# Editing a minibinder against ribosome-binding factor A

The starting design was an 83-residue helical minibinder that lay with its second and third helices against ribosome-binding factor A from an unclassified member of the Elusimicrobiota.

Target sequence, possibly one domain of the protein: MSELRAVRISDILRKKIFEIFTRYLRDDMGFTTITEIKLTPDMRCATVFYSVLGTEEDKKKTSKVLYEARPFINSQIGRTLHIKFPPVVRFEYDDTPERATKVLELLNQIEEEKLEHTPELPEEPRRNKKRSKKSKK

Starting binder sequence: SMSKAKVTKMFKSLLEEMKADLKKPKGRELIEFFFFAHNNGVLTDPKDAQDMTDLFNAYTYAAMTGDEDGQEKALNEIEDILN

Predicted complex (target, then binder):
């Protein structure tokens, strides 16, 4: 019974955080996706992991919006969840999509080279490889 | 970088896999593949990037609520952008 109630509260909290993100913050940020929401077992802290598609400037813009919005977000959650200790929401950047993108690119280049029987096109056609080697010197 | 056609084909293949089993959501893979596609010159137009971001969040919300019709609708709209 208490486990079922805690699961339901966690689900409501996650849905509300997502709703606040999409309804109130979206237009003031870069292209931002929520990748994960982790709650502590006592449900006093919720960490929202997010990724931003774009430049470092877009990431900084989004970070500033989220930081300034924390009091509003926490207020909205408290109004929705009438529990004794509603969670405090925090934000953490998730660079996993950026890193996974690099790995996927390399793996697909290996598969393509097998089909075409040509040497490592990604390193040579990256073209920017010459640019990268130049900048490393 | 990969050709835009190859990236688009891979993206559509993921969408077909996700539509085939809506009870096993692959939202993380979808987001990662979008970043990959964008970094390889696909969906770089700001309108497309915004539409994609909105649809990823719509898919994630539908998955959280067990709304399989909403999941499929979002995936179909993503595929329409790729066409």
């Amino acid at each position: 019974m208490s486990e079922l109630r805690a699961v339901r509260i966690s689900d409501i909290l996650r849905k509300k955080i997502f709703e606040i993100f999409t309804r109130y913050l979206r237009d003031d940020m870069g292209f931002t996706t929520i990748t994960e929401i982790k709650l502590t077992p006592d449900m006093r802290c919720a960490t929202v992991f997010y990724s931003v598609l774009g430049t470092e400037e877009d990431k900084k813009k989004t970070s500033k919006v989220l930081y300034e919005a924390r009091p509003f977000i926490n207020s909205q959650i408290g109004r929705t969840l009438h529990i004794k200790f509603p969670p405090v929401v925090r934000f953490e950047y998730d660079d996993t999509p950026e890193r996974a993108t690099k790995v996927l690119e390399l793996l697909n280049q290996i598969e393509e080279e097998k089909l075409e029987h040509t040497p490592e096109l990604p390193e040579e056609p990256r073209r920017n490889k010459k640019r990268s080697k130049k900048s490393k010197k | 970088s990969m050709s835009k056609a190859k990236v688009t084909k891979m993206f559509k293949s993921l969408l077909e896999e996700m539509k085939a089993d809506l009870k096993k959501p692959k939202g993380r893979e979808l987001i990662e593949f979008f970043f990959f596609a964008h970094n390889n010159g696909v969906l770089t137009d700001p309108k497309d990037a915004q539409d994609m971001t909105d649809l990823f969040n719509a898919y994630t919300y539908a998955a959280m609520t067990g709304d399989e019709d909403g999941q499929e609708k979002a995936l179909n709209e993503i595929e329409d952008i790729l066409n």

Binder helix 2 set F35 between target L53 and P97, rested F36 on the target helix bearing T101 and L104, and paired R28 with target E36 and D94. Binder helix 3 covered target F18, F31 and the strand beginning at T32. All structures were modelled, and each edit's effect on binding was computed rather than measured. The best design at each stage served as the baseline for the next trial.

## Trial 1: E32T

E32T gave a large predicted gain and entered the baseline. In helix 2, the glutamate had touched target P97 and A100. Threonine lay against target A100 and T101, and its backbone took over the hydrogen bond to T101 from binder F36. Binder R28 and I31 also gained contacts, suggesting that a compact, uncharged side chain let the helix settle more closely.

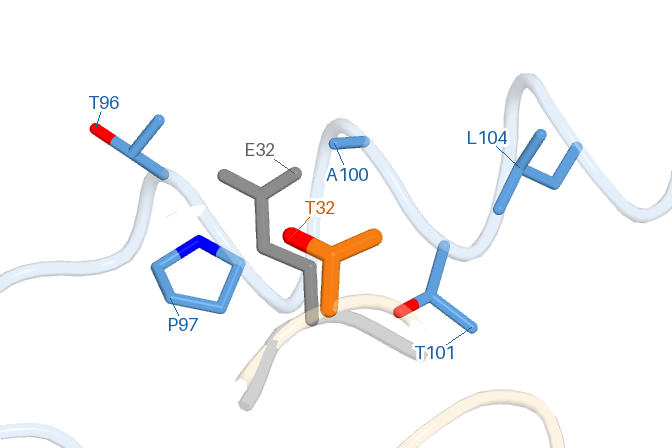
E32T, with the old side chain in gray, the new one in orange, and target residues including P97, A100 and T101 in blue. These views use one predicted model apiece and draw its polar contacts as dashes; only those that persist from model to model count as bonds in the text.

## Trial 2: F33M/F36L

Predicted binding was improved by F33M/F36L, and both helix 2 edits were carried forward. Methionine only grazed target L104, which F33 had rested against, while leucine kept the contacts of F36 with target T101, L104 and E105. These rings were evidently dispensable, but the contacts did not explain the gain.

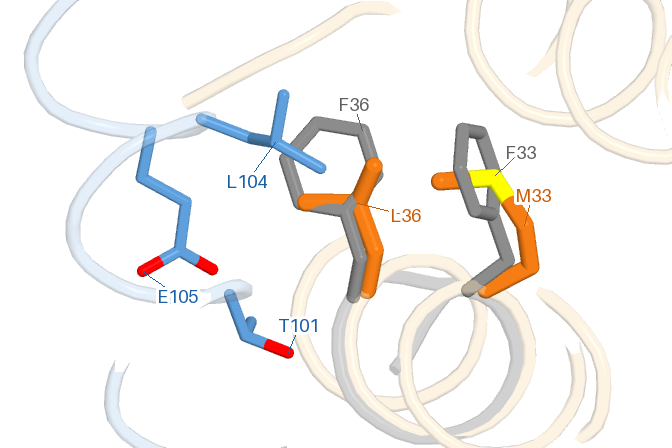
F33M and F36L beside target T101, L104 and E105.

## Trial 3: Y61F

Y61F left predicted binding essentially unchanged and was not kept. Either ring at this helix 3 position lay against target K15 and F18, so the tyrosine hydroxyl appeared to contribute little.

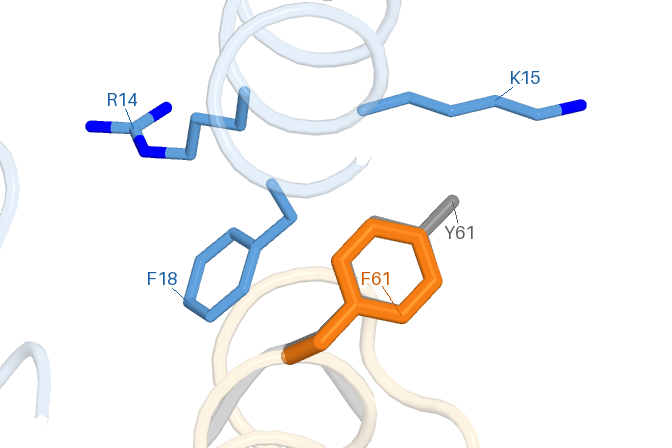
Y61F with target R14, K15 and F18.

## Trial 4: R28K/T32N/F34L

With R28K/T32N/F34L, predicted affinity was much lower. Lysine had no stable partner where arginine had formed salt bridges with target E36 and D94, so positive charge alone did not preserve them. Asparagine kept target A100 but lost T101, while leucine still met target L53. The lost contacts were plausible causes, though no single edit could be blamed.

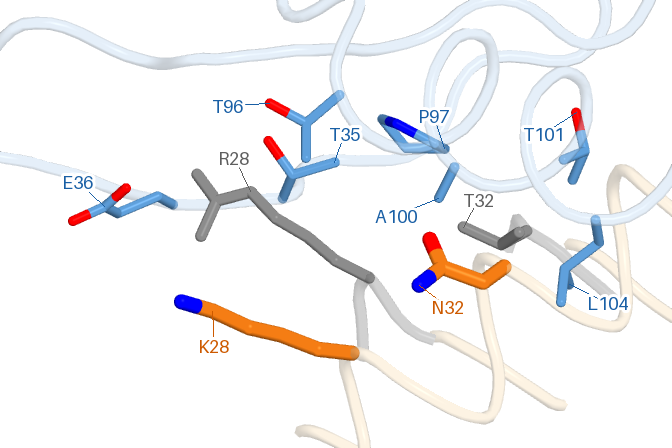
R28K and T32N near target E36, T96, A100 and T101.

## Trial 5: M64W

M64W produced a predicted loss. In helix 3, methionine had lain among target R14, F18, E36 and I37. Tryptophan added target I34 and T35, but binder T60 lost its hydrogen bond to the target I34 backbone. The rigid ring may have gained its contacts by disturbing the fit nearby.

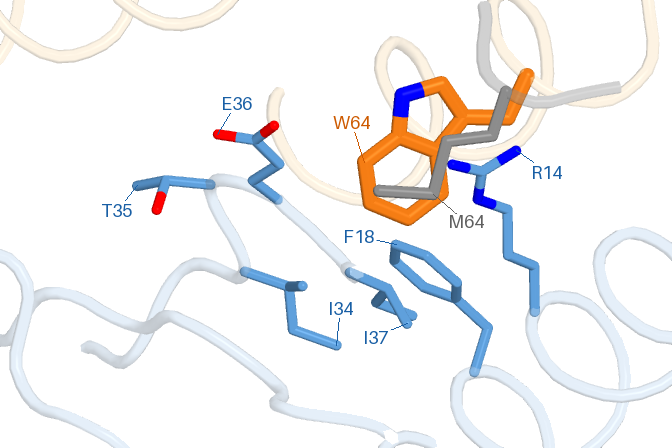
M64W among target R14, F18 and I34 through I37.

## Trial 6: N57L

Predicted binding was weaker with N57L. From helix 3, asparagine had hydrogen-bonded to the backbone of target T32 and I34. Leucine touched a broader surface, including target F18, F21 and T22, but its side chain could form no such bonds. Hydrophobic contact probably failed to compensate for leaving the strand's polar groups without their partner.

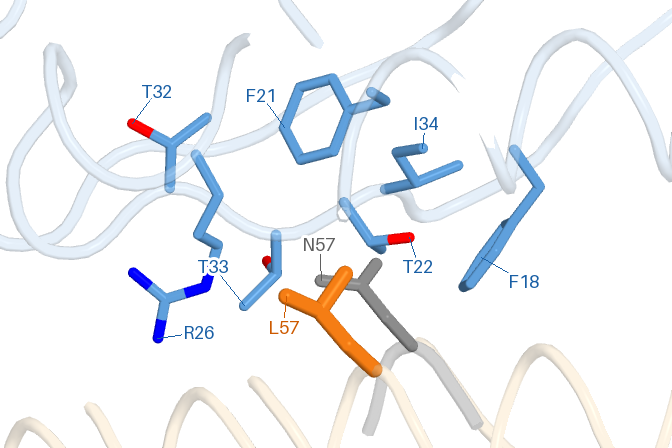
N57L facing target F18, F21 and T32 through I34.

## Trial 7: M2F/R28M/F35L

The M2F/R28M/F35L variant was expected to be a much weaker binder. Phenylalanine in the opening loop reached target L104 and E105 as well as N108. However, methionine at 28 gave up the salt bridges, and leucine at 35 no longer reached target V52 or T101. Either helix 2 edit could have outweighed the added loop contacts.

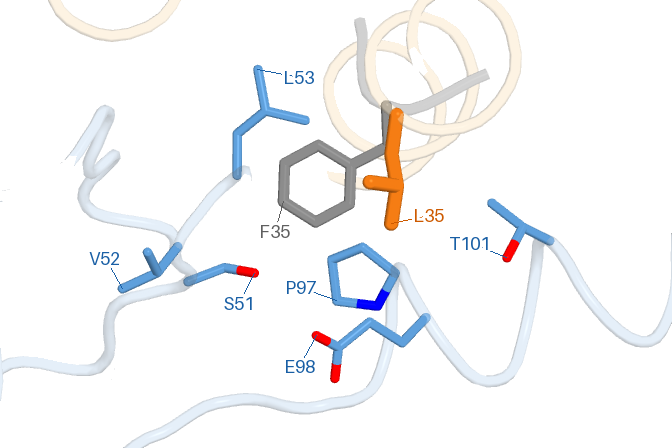
F35L with target V52, L53, P97, E98 and T101.

## Trial 8: F35R/A49L/Q50M

F35R/A49L/Q50M made little difference to predicted affinity, and the baseline stayed. Arginine covered much of the ring's former site, adding a hydrogen bond to the target V52 backbone and a salt bridge with target E98. In helix 3, L49 and M50 retained their predecessors' contacts around target F31. A long side chain with polar partners could apparently stand in for the ring, at least in this combination.

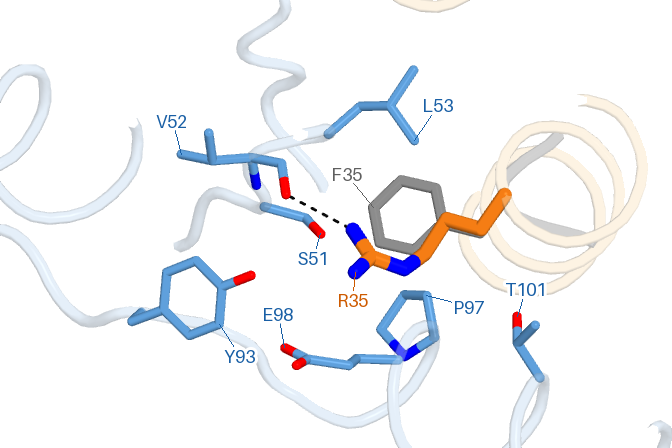
F35R beside target V52, L53, P97 and E98.

## Trial 9: Y61D

Y61D caused a large predicted loss. Aspartate formed a salt bridge with target R14 and still touched K15, but lost target F18. Since phenylalanine had been tolerated here, the likely requirement was a ring covering F18, for which a new charge pair was a poor substitute.

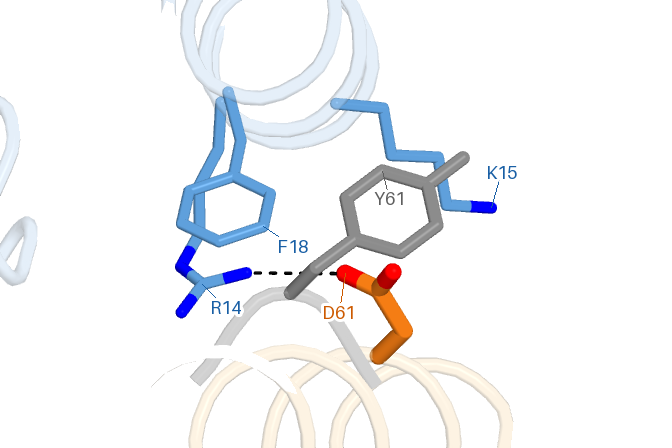
Y61D near target R14, K15 and F18.

## Trial 10: F35Y

Predicted binding was about the same with F35Y, which was not adopted. Tyrosine kept most of the ring's contacts and added hydrogen bonds to target S51 and the backbone of target V52 and L53. These bonds may only have repaid the cost of removing the polar groups from water.

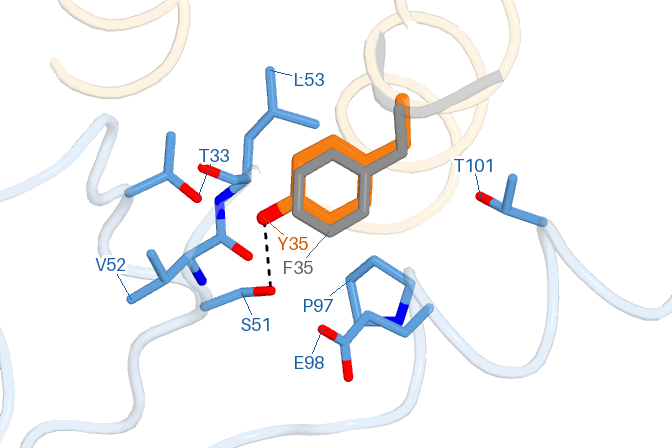
F35Y with target S51, V52, L53 and P97.

## Trial 11: T32Y/T53F/Y61T

T32Y/T53F/Y61T sharply reduced predicted binding. Tyrosine at 32 lay toward target T96 and P97 and lost T101, while binder R28 lost its salt bridge to target D94. Phenylalanine at 53 reached target F18, but threonine at 61 made no lasting contact. Losing the ring at 61 fitted trial 9, although bulk at 32 may also have contributed.

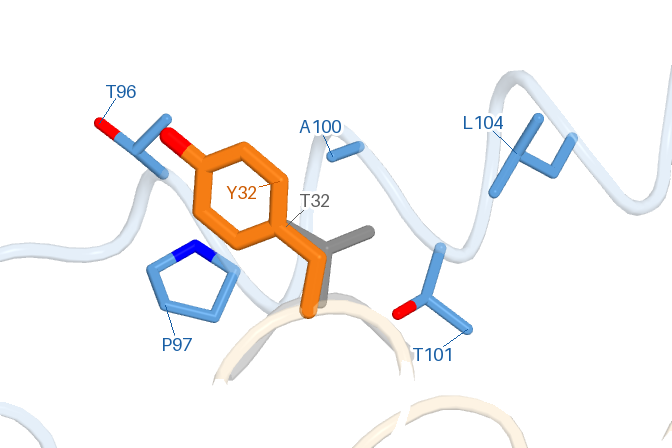
T32Y beside target T96, P97, A100 and T101.

## Trial 12: T53V/Y61D

Predicted affinity was lower for T53V/Y61D. Aspartate again lost target F18, while valine, also in helix 3, kept target F31 and exchanged target T32 for F18 and T33. The loss was milder than with Y61D alone, suggesting that valine partly compensated, perhaps by covering some of F18.

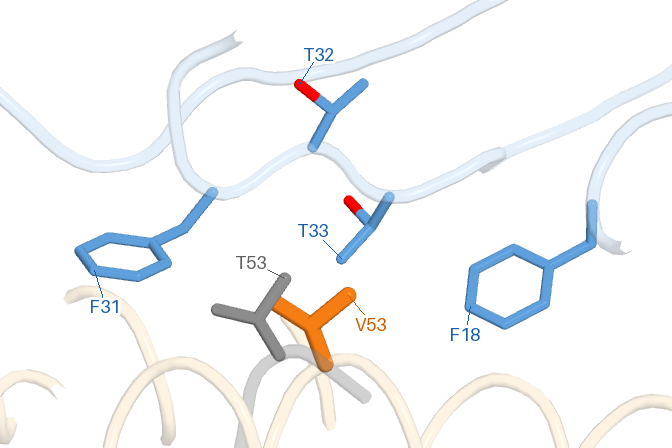
T53V among target F18, F31, T32 and T33.

## Trial 13: K6E/Y61F

K6E/Y61F brought neither a clear predicted gain nor a loss and was set aside. In helix 1, glutamate only brushed target N108, to which lysine had hydrogen-bonded. Phenylalanine again preserved the contacts with target K15 and F18. Because Y61F alone had been neutral, the lysine's bond seemed to matter little.

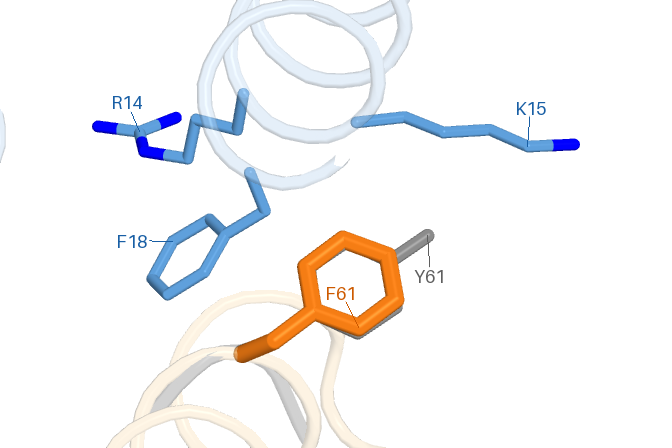
Y61F alongside target R14, K15 and F18.

## Trial 14: L36Y/M64I

L36Y/M64I was expected to give a weaker binder. Tyrosine touched the same target residues as leucine, whereas isoleucine kept target R14 and I37 but lost F18 and E36. Its shorter, branched side chain was a plausible cause, though the return of a ring at 36 could not be excluded.

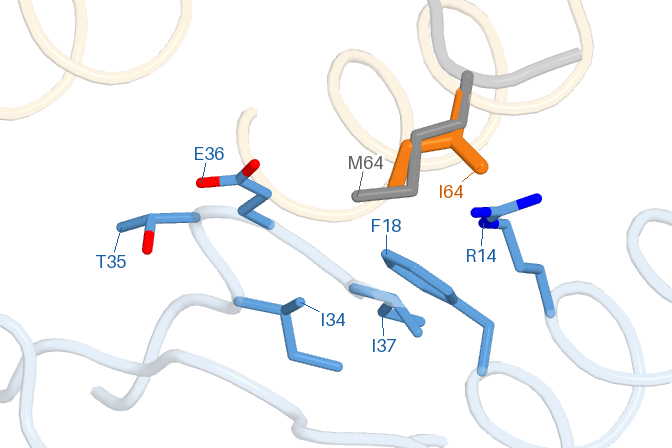
M64I with target R14, F18, E36 and I37.

## Trial 15: N39S/Q50E/D54E

A predicted loss followed N39S/Q50E/D54E. Serine in helix 2 preserved the hydrogen bond to target E105. In helix 3, E50 lost target R26 and scarcely reached F31, while E54 kept the salt bridge to R26 but no longer nestled against it. Close fit around this arginine may have mattered more than extra negative charge.

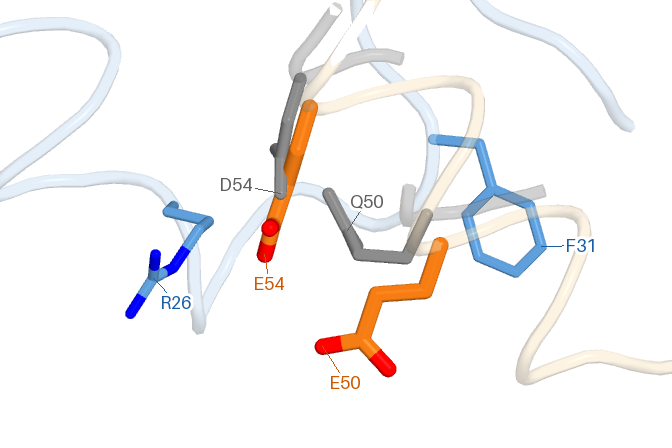
Q50E and D54E near target R26 and F31.

## Trial 16: A49L/F56I/T65M

Predicted binding was stronger with A49L/F56I/T65M, and all three helix 3 edits joined the baseline. Leucine kept target F31 and extended to L53, isoleucine maintained the contact with target T33, and methionine reached target D11 where threonine had lacked a stable partner. Longer side chains at both ends of this face may have helped, but no edit was isolated, and A49L had earlier appeared in a neutral combination.

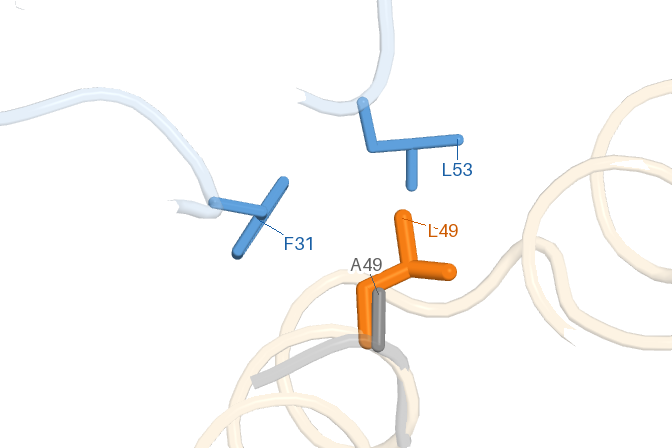
A49L beside target F31 and L53.

## Trial 17: R28Y/T32I

R28Y/T32I left predicted affinity level with the new baseline and was not retained. Tyrosine gave up the salt bridges but lay along target T35, T96 and P97 and hydrogen-bonded to D94. Isoleucine, branched like threonine, met target P97 and A100 without the backbone bond to T101. Those earlier polar contacts thus appeared replaceable when others took their place.

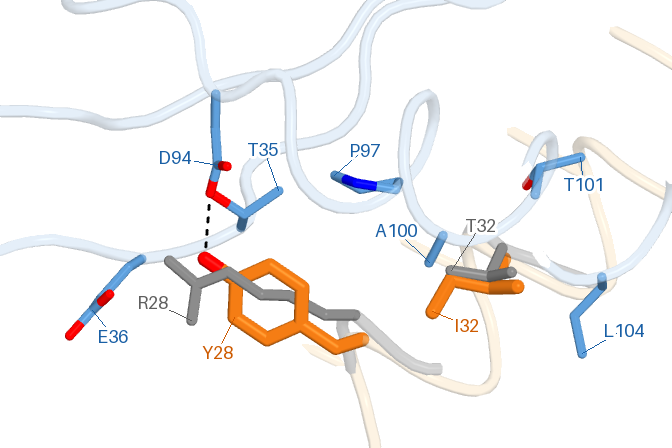
R28Y and T32I with target T35, D94, P97 and A100.

## Trial 18: L36I/Y61F/M64R

Predicted binding was reduced by L36I/Y61F/M64R. Isoleucine exchanged target E105 for L104, and phenylalanine kept the usual ring contacts. Arginine hydrogen-bonded to the target T35 backbone but lost target F18, E36 and I37 and placed a positive charge near target R14. Repulsion and lost hydrophobic contact offered a likely explanation, although M64R was not tested alone.

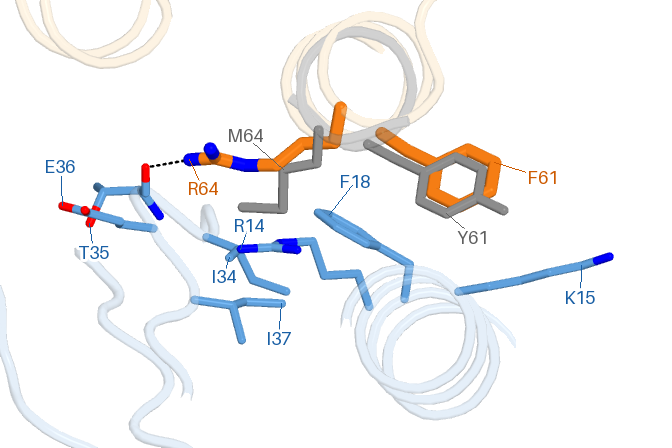
M64R and Y61F among target R14, K15, F18 and T35.

## Trial 19: S1Q/R28Y/L36N

With S1Q/R28Y/L36N, predicted binding was effectively unchanged, so the baseline stood. The binder's first residue remained at the fringe of the interface, and tyrosine again hydrogen-bonded to target D94 while covering T96 and P97. Asparagine touched target L104 in place of T101 and E105, suggesting that position 36 did not strictly need a hydrophobic residue.

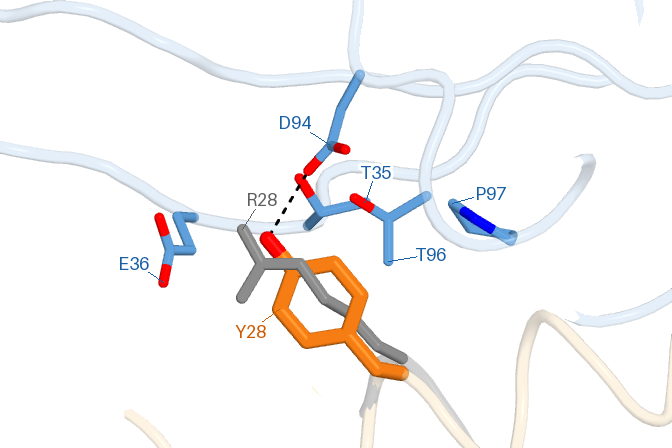
R28Y beside target T35, E36, D94, T96 and P97.

## The final design

The best design was that of trial 16, carrying E32T/F33M/F36L/A49L/F56I/T65M. Its predicted binding was much stronger than that of the starting design, and its interface was modelled with confidence.

Final binder sequence: SMSKAKVTKMFKSLLEEMKADLKKPKGRELITMFFLAHNNGVLTDPKDLQDMTDLINAYTYAAMMGDEDGQEKALNEIEDILN

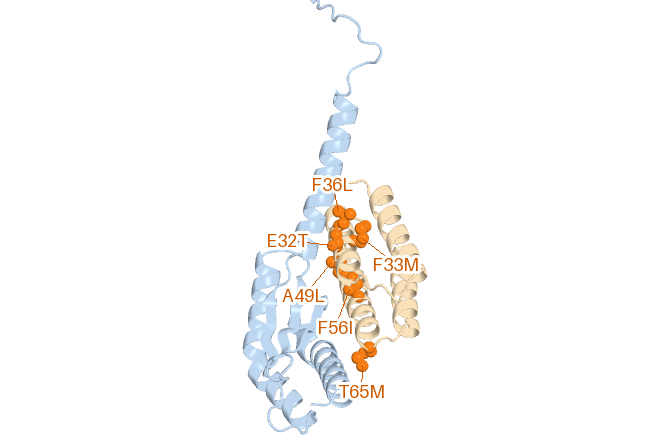
The final complex, with the target in pale blue, the binder in pale orange and the side chains that differ from the start as orange spheres.

## What this target wants from a binder

On binder helix 3, the predictions favored an aromatic ring at 61 against target F18, a flexible methionine at 64 between target F18 and I37, and asparagine at 57 to bond with the target strand's backbone. Single edits supported each preference. Combined edits also favored keeping Q50 and D54 around target R26, and adding L49, I56 and M65 as a set.

On binder helix 2, they favored a compact, branched residue at 32, most clearly threonine. Position 28 fared best with a side chain that engaged target D94, either arginine or tyrosine. Position 35 suited one large enough to span target V52 to T101, such as phenylalanine or tyrosine, while methionine and leucine together were preferred to rings at 33 and 36.

The predictions disfavored aspartate at 61, leucine at 57, tryptophan at 64 and glutamate at 32. Less directly, they argued against lysine or methionine at 28 and isoleucine or arginine at 64. Added contacts alone did not ensure higher predicted affinity, particularly when they cost the cover over target F18 or the hydrogen bonds to the neighboring strand.